# Side-chain replacements in a nanobody designed against RuvA

The target is the Holliday junction branch migration complex subunit RuvA from the Bacteroidota/Chlorobiota group.

Target sequence: MIVFLQGILAEKQPNKAIIDVSGVGYEAGISTQTFASLPQTGSGIRLLTYHHMTESEQRLFGFLDSTEMSLFEMLIKVKGVGPRLALTILSGMPARDIAGCIARQDAPMLARTPGIGKKTAERLVLELKDKVTSGPSTGSGNTPGTPGFPASPHTEAISALEALGFKTDDAVKAVQKAEADQKTGAETGDVVRAALQLLYKP

Starting nanobody, numbered sequentially like the target: EVKLVESGGGLVQPGGSLRLSCAASGFTFSSYRFGWYRQTPGKQRDLVADINIFGFTNYGDSVKGRFTISRDNTKNTVYLQMNSLKPEDTAVYYCAAQSFFSASTSYWGQGTQVTVSS

Computed backbone of the complex, before any changes:
Amino acid sequence: MIVFLQGILAEKQPNKAIIDVSGVGYEAGISTQTFASLPQTGSGIRLLTYHHMTESEQRLFGFLDSTEMSLFEMLIKVKGVGPRLALTILSGMPARDIAGCIARQDAPMLARTPGIGKKTAERLVLELKDKVTSGPSTGSGNTPGTPGFPASPHTEAISALEALGFKTDDAVKAVQKAEADQKTGAETGDVVRAALQLLYKP
Amino acid sequence: EVKLVESGGGLVQPGGSLRLSCAASGFTFSSYRFGWYRQTPGKQRDLVADINIFGFTNYGDSVKGRFTISRDNTKNTVYLQMNSLKPEDTAVYYCAAQSFFSASTSYWGQGTQVTVSS
């Protein structure tokens, strides 16, 4: 799985970039937004990549903007939206504006993209509206690729103890007691150490 | 090294305002969600506000309409504008960050004290 390319920008066109990584040329498909942000050829570059693999082909898709890449990954999961169509959507307006259209359910605006009909635009809104607006507390925490917002030291400590093989009930009790003894701002490591001392008592 | 550094806390009278800042370094700022949490001694950290990578926000019920979270990706900074402050807003305020690509990757700042008192 190739997740980035770091090297020299050997060639750029509105739809692709070629990165020379120590003498090996890698081609990545790009949006026109990414193309507009690329440096001069001959410059050093770090390009984020999505590695698309099928039985018949492998392709890299490249991004300078992590927000654009995040939206690309969301778009390609929608039925009827492949990587090329997703890049076409991303080329039509900035990723934040696309997310805005989805959040306000503006299917007609999305349907202005070449290759997107009314049904596909409605599917994009239906499937992605909650995902583009999600915060740490929304839904069941089974949002694709993103459970809730950062785990507190409390939650992280419990998970660490479970990973060490302690039963959930024992881990919860030990962490609660350890936190009662800690001052405000205790880090996960401090809570885990104190909880382990409680759990390992003979 | 990843760092989240909060600033702007202090002592303020009821009805006053403060603006907290969270300066972030050591990671790609635009790929992270951010939140402000607050904690009183002996209690868990409570959500105050959060902001995702697309700019959508959520607020805790007790701060809606009084507090505003924002982010400036060019300055790698998250802000919390706190208006109409009440004594119950007294707490240590923490900035938190979570990677959009990896939910297990999260960071906390060291906190800044806000005290609302006559």

All structures and binding outcomes described here are computed rather than measured.

## Positions in CDR1 and CDR3

Swapping in S30->W, in the binder's CDR1, is predicted to leave a far weaker binder. S30 hydrogen-bonds to target S66 and, through its backbone, to target T67, whereas the candidate cannot be placed reliably on the target. The bulky indole probably does not fit where the small hydroxyl sits.

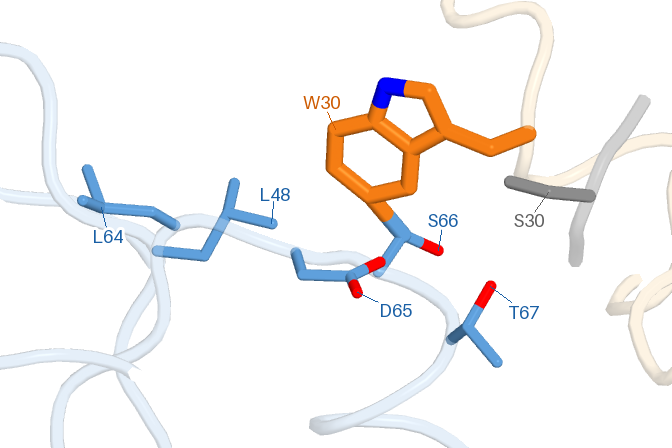
S30->W beside target L48, L64, D65, S66 and T67, with the old side chain gray, the new one orange and target residues blue. Here and below, any dashes link polar atoms that lie close in one sampled model; the text goes by what most predictions agree on, which may be fewer bonds.

The predicted binding outcome for A97->F in CDR3, with the parent sequence (the best design so far) as the point of comparison, is a loss. A97 has no persistent contact with the target, and the candidate yields no dependable complex. A large ring here may disturb the base of the binder's loop.

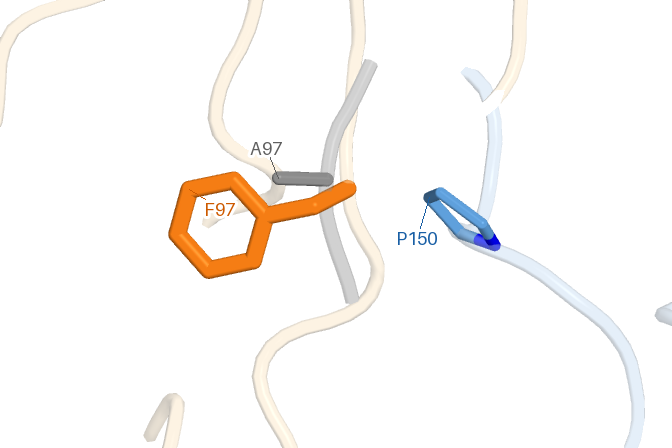
A97->F laid onto the parent's pose, with target P150.

The binder's CDR3 replacement A103->P is worth a look, because it leaves predicted binding about where it was. Neither alanine nor proline engages the target consistently, which suggests that this position tolerates a more constrained backbone without benefiting from it. Alanine is retained.

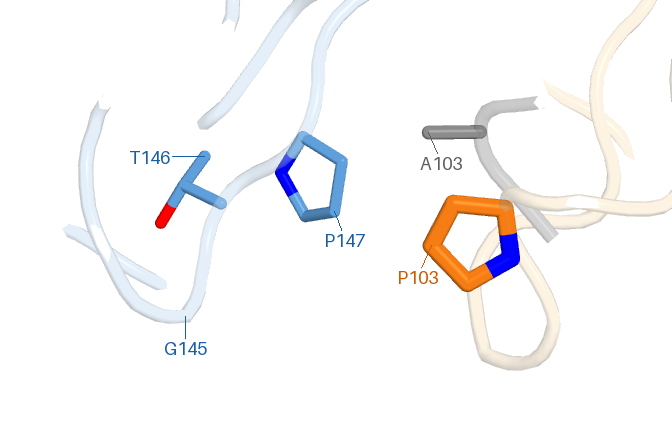
Binder A103->P with target G145, T146 and P147.

## CDR2 and the target helices

In silico, the affinity of the CDR2 candidate F54->I declines sharply relative to the parent sequence. F54 rests in a largely hydrophobic patch formed by target T67, L71, M74, A99 and V132, and no credible binding mode emerges with isoleucine. Hydrophobicity alone appears insufficient, perhaps because a shorter, branched side chain cannot span the patch as the ring does.

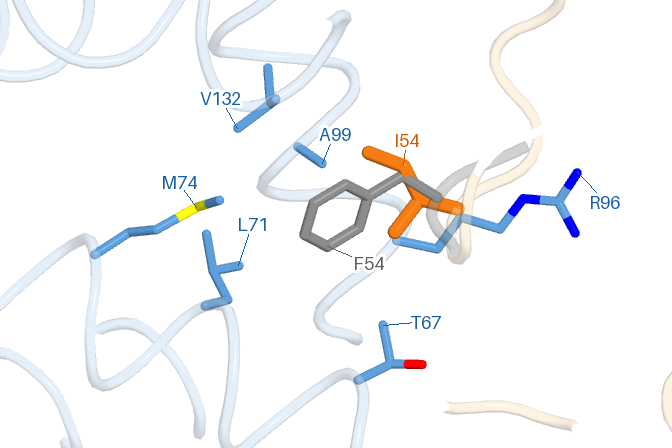
F54->I laid onto the parent's pose, with target T67, L71, M74, R96, A99 and V132.

Swapping in F56->L, also in CDR2, is predicted to give a stronger binder. Leucine keeps the packing against target A99, A103 and V132 and gives up that against T133. In CDR3, binder F100 gains contact with target V132 and S134, and binder F101 with target P136, while binder A96 loses its packing on target F149. The smaller side chain may cover the alanine-rich surface adequately while letting CDR3 settle closer. L56 enters the parent sequence.

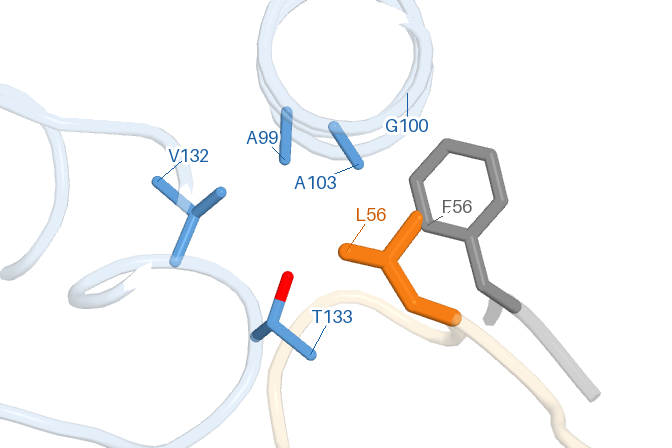
F56->L with target A99, G100, A103, V132 and T133.

Against this new parent sequence, the computed outcome for F54->D is a heavy loss. The ring that lies across target T67, L71, M74, A99 and V132 is removed, and the candidate has no well-defined placement. Like isoleucine, aspartate probably underfills the patch, and it would add the cost of burying a charge.

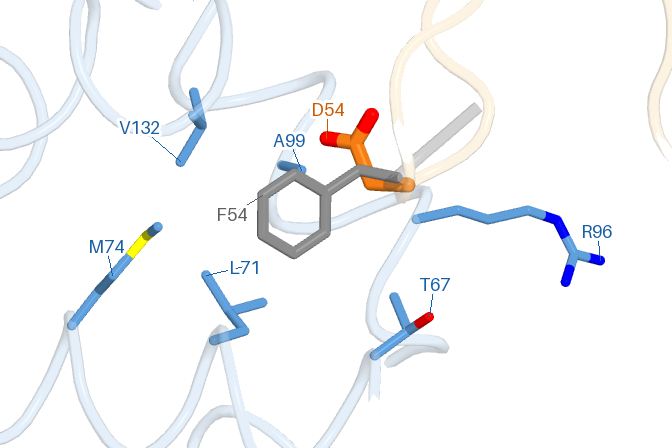
F54->D laid onto the parent's pose, with target T67, L71, M74, R96, A99 and V132.

The neighboring replacement I53->N merits attention, because it severely impairs predicted binding. I53 only grazes target T67 and S70, and asparagine does the same while also brushing target R96. However, binder N52 loses its hydrogen bond to the backbone of target T133. The isoleucine may therefore matter by holding CDR2 in a shape that positions its neighbors.

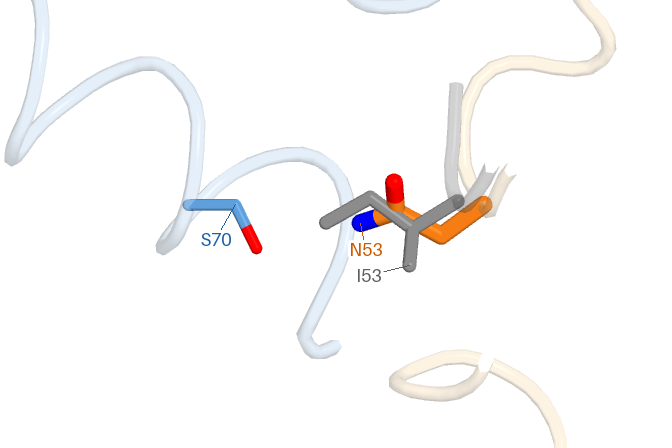
I53->N with target S70.

## The tip and base of CDR3

In silico, the F101->M candidate's affinity improves over the parent sequence. Methionine preserves the packing against target S70 and P136 and also reaches target M74. Elsewhere, binder S31 gains a hydrogen bond to target S66, and binder I53 and A96 pack against target T67 and F149, respectively. Binder F100 loses contact with target P136, as does binder W108 with target S152. A flexible hydrophobic chain plausibly fits between the target's helix and loop better than a rigid ring. M101 joins L56 in the parent sequence.

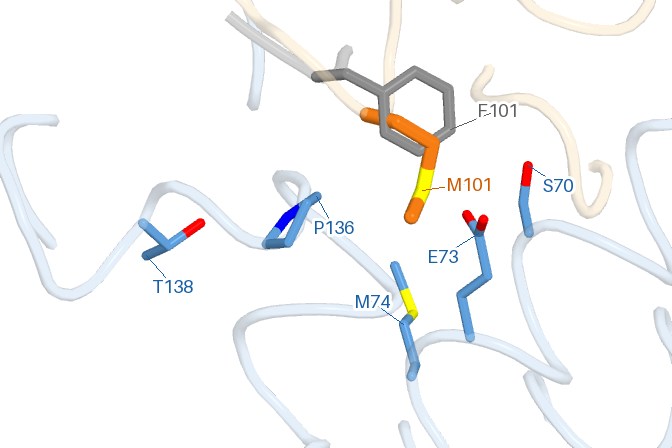
F101->M with target S70, E73, M74, P136 and T138.

Swapping in Q98->P is expected to leave a much weaker binder. Q98 lies against target P150 in the parent sequence, but the proline candidate finds no reliable orientation. Proline removes a backbone NH and restricts the chain, so it may redirect CDR3 as well as removing the glutamine contact.

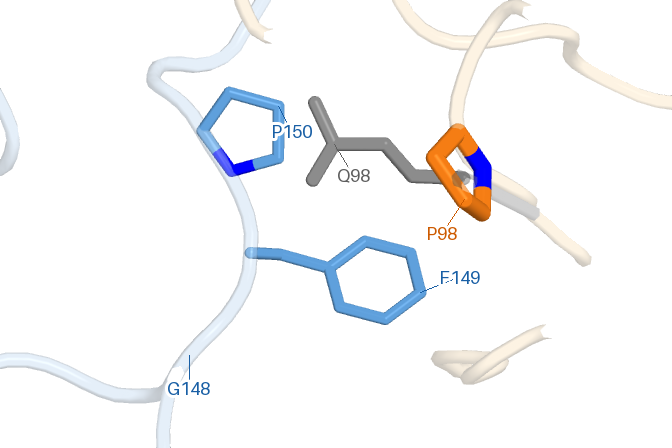
Q98->P laid onto the parent's pose, with target G148, F149 and P150.

The predicted outcome for A97->K, compared with the parent sequence, is a large loss. Alanine makes only glancing contact with target F149, and the complex with lysine is too uncertain to interpret. Together with the phenylalanine result, this suggests that the base of CDR3 has little room for a large side chain, whether aromatic or charged.

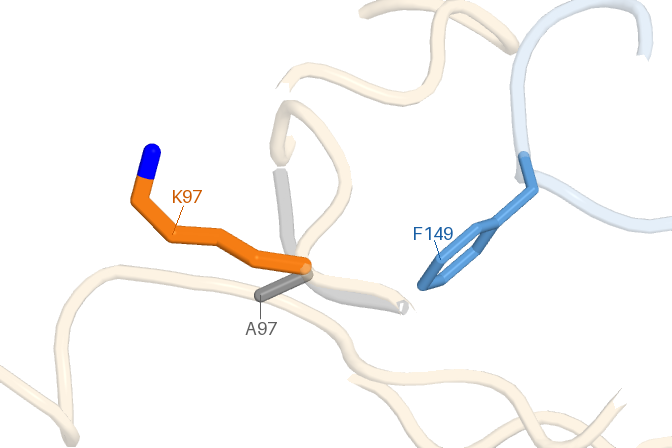
A97->K laid onto the parent's pose, with target F149.

## CDR1 and CDR2 around target S66 and F149

T28->I in CDR1 is worth a look, because it hardly moves predicted binding. Both side chains merely skim target S66, so the position seems peripheral. A hydrogen bond appears between binder framework residue Q44 and target H154 without evident benefit, and the replacement is not kept.

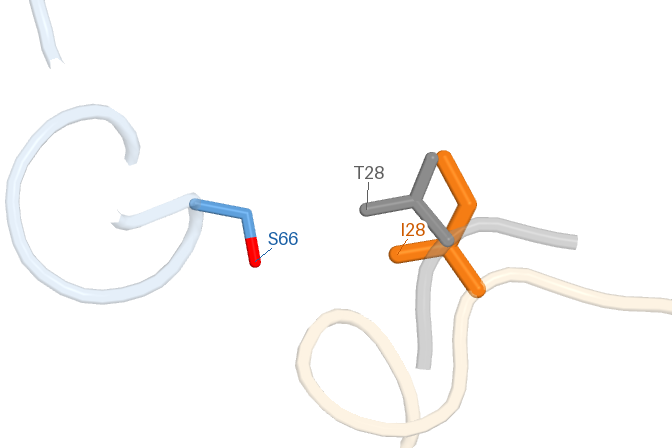
T28->I with target S66.

In silico, the affinity of the CDR1 candidate R33->K is on par with the parent sequence. Arginine packs against target F149 and hydrogen-bonds to the backbone of target S134 and G148. Lysine retains all but the G148 bond, so another long, flexible, positively charged side chain appears sufficient. The parent sequence keeps R33.

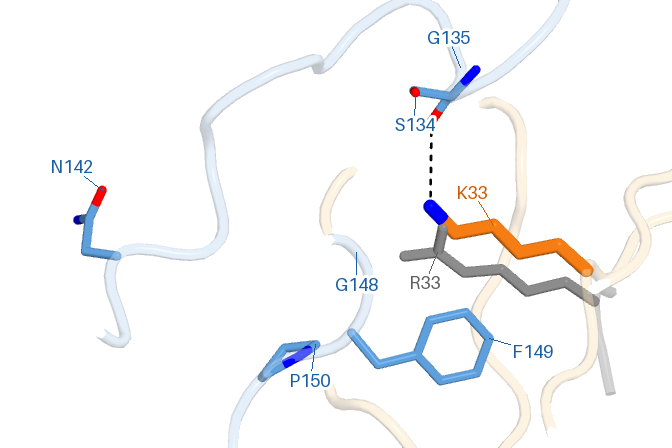
R33->K with target S134, G135, N142, G148, F149 and P150.

Swapping in N58->S in CDR2 is predicted to leave an about equally good binder. Asparagine lightly touches target T133, P147 and G148, while the shorter serine makes no lasting contact. Hydrogen bonds form from binder Y37 to the backbone of target P150 and from binder S106 to target E156, but bring no clear advantage. Serine is not carried forward.

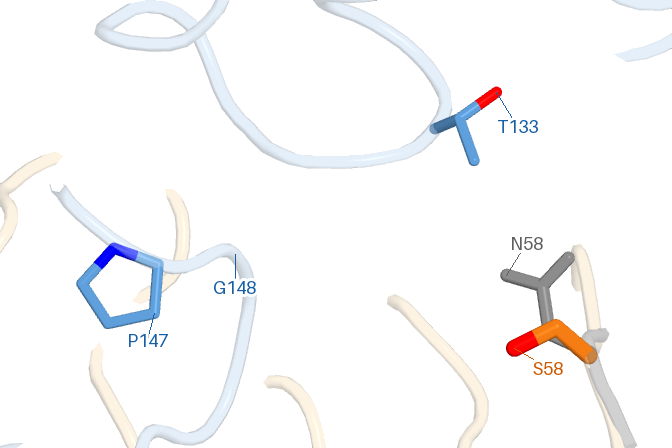
N58->S with target T133, P147 and G148.

The modelled outcome for D50->G in CDR2, set against the parent sequence, is a wash. Aspartate hydrogen-bonds to the backbone of target G148 and packs against target F149. Glycine scarcely reaches that ring, and binder A96 also loses its packing there. In possible compensation, binder Y37 bonds to the backbone of target P150 and contacts target S152, while binder G42 forms a backbone-to-backbone hydrogen bond with target Q182. D50 stays in place.

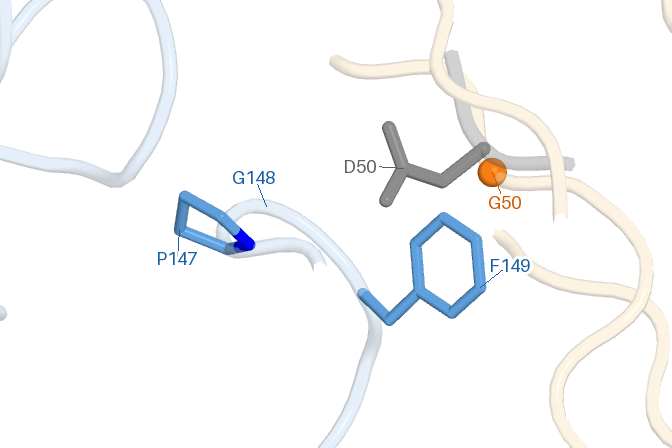
D50->G with target P147, G148 and F149.

R33->W deserves a look, because it greatly impairs predicted binding. Arginine lies on target F149 while bonding to the backbone of target S134 and G148, whereas tryptophan gives no trustworthy complex. A rigid indole probably cannot reach along this target loop as arginine and lysine do.

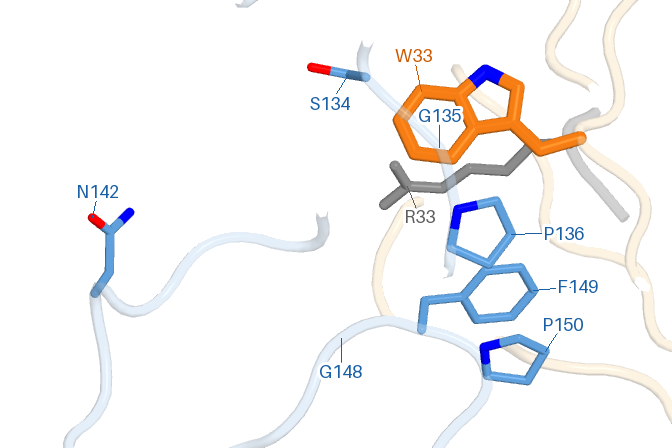
R33->W laid onto the parent's pose, with target residues including S134, G148 and F149.

In silico, the I53->Q candidate's affinity falls far below that of the parent sequence. I53 now packs against target T67, and with glutamine the nanobody has no convincing position on the target. Both amides tested here fare badly despite their different lengths, which points to a need for hydrophobicity or a branched shape.

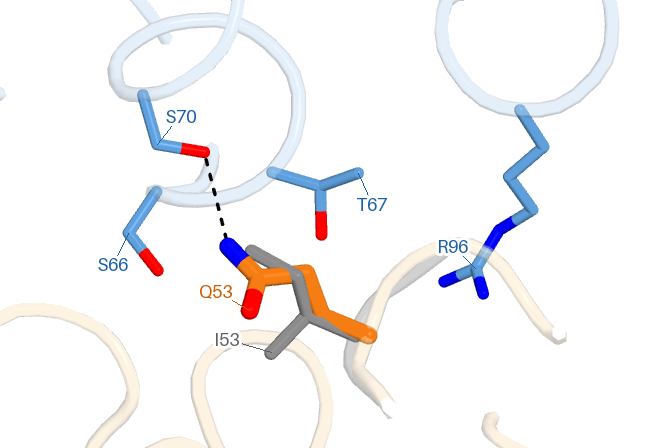
I53->Q laid onto the parent's pose, with target S66, T67, S70 and R96.

Swapping in S31->T in CDR1 is expected to leave a binder of similar strength. The serine's hydrogen bond to target S66 gives way to a marginal contact, and binder I53 no longer packs against target T67. Binder Y37 gains a hydrogen bond to the backbone of target P150, which may offset these losses. Serine is retained.

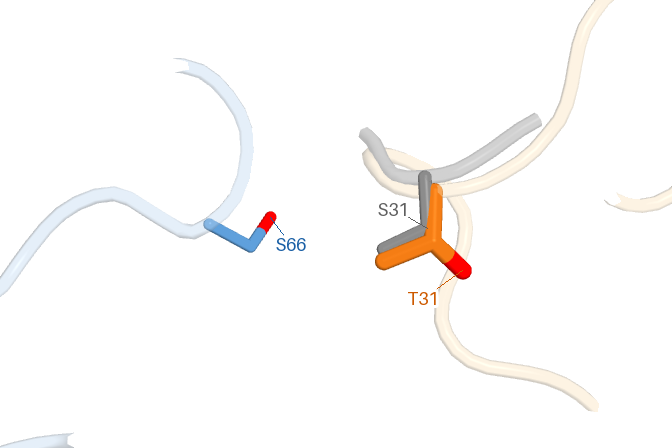
S31->T with target S66.

The computed outcome for R33->Y, relative to the parent sequence, is a severe loss. No reliable arrangement replaces the one in which arginine contacts target F149 and the backbone of target S134 and G148. Tyrosine, like tryptophan, can donate a hydrogen bond, so the missing property is more likely flexibility, a slender shape or positive charge.

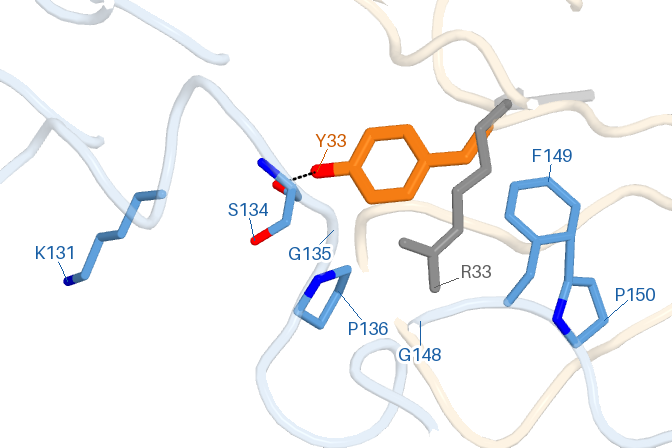
R33->Y laid onto the parent's pose, with target residues including K131, S134, G148 and F149.

## The interface as a whole

The best design carries F56->L and F101->M. It is predicted to bind far better than the starting nanobody, although its interface is modelled with only moderate confidence.

Final sequence: EVKLVESGGGLVQPGGSLRLSCAASGFTFSSYRFGWYRQTPGKQRDLVADINIFGLTNYGDSVKGRFTISRDNTKNTVYLQMNSLKPEDTAVYYCAAQSFMSASTSYWGQGTQVTVSS

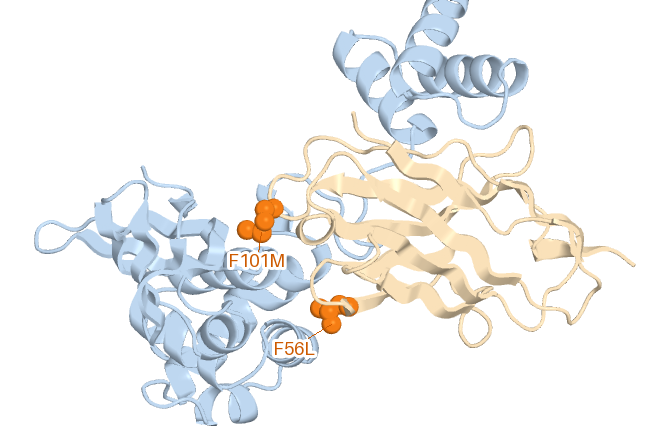
The whole final complex, with the target pale blue, the binder pale orange and the side chains from F56->L and F101->M as orange spheres.

The predictions favor a well-fitted hydrophobic surface against the target's helices. Binder F54 covers the patch around target L71, M74, A99 and V132, where neither isoleucine nor aspartate substitutes for its ring. Beside it, I53 is preferred to polar amides, and binder N52 bonds to the target backbone. Aromatic residues are not preferred everywhere: leucine is favored over phenylalanine at binder position 56, and methionine at 101, where it joins binder F100 in bridging target M74 and the nearby loop.

Along the target loop around F149, the predictions favor a long, flexible cation at binder position 33, with arginine and lysine about equal. They also favor keeping the binder's small S30, which bonds to target S66, and A97 and Q98 at the base of CDR3. The replacements to avoid, besides those at 53 and 54, are tryptophan at 30, aromatic rings at 33, large side chains at 97 and proline at 98. Binder positions 28, 31, 50, 58 and 103 each tolerate the one replacement tested, with no clear gain in predicted binding.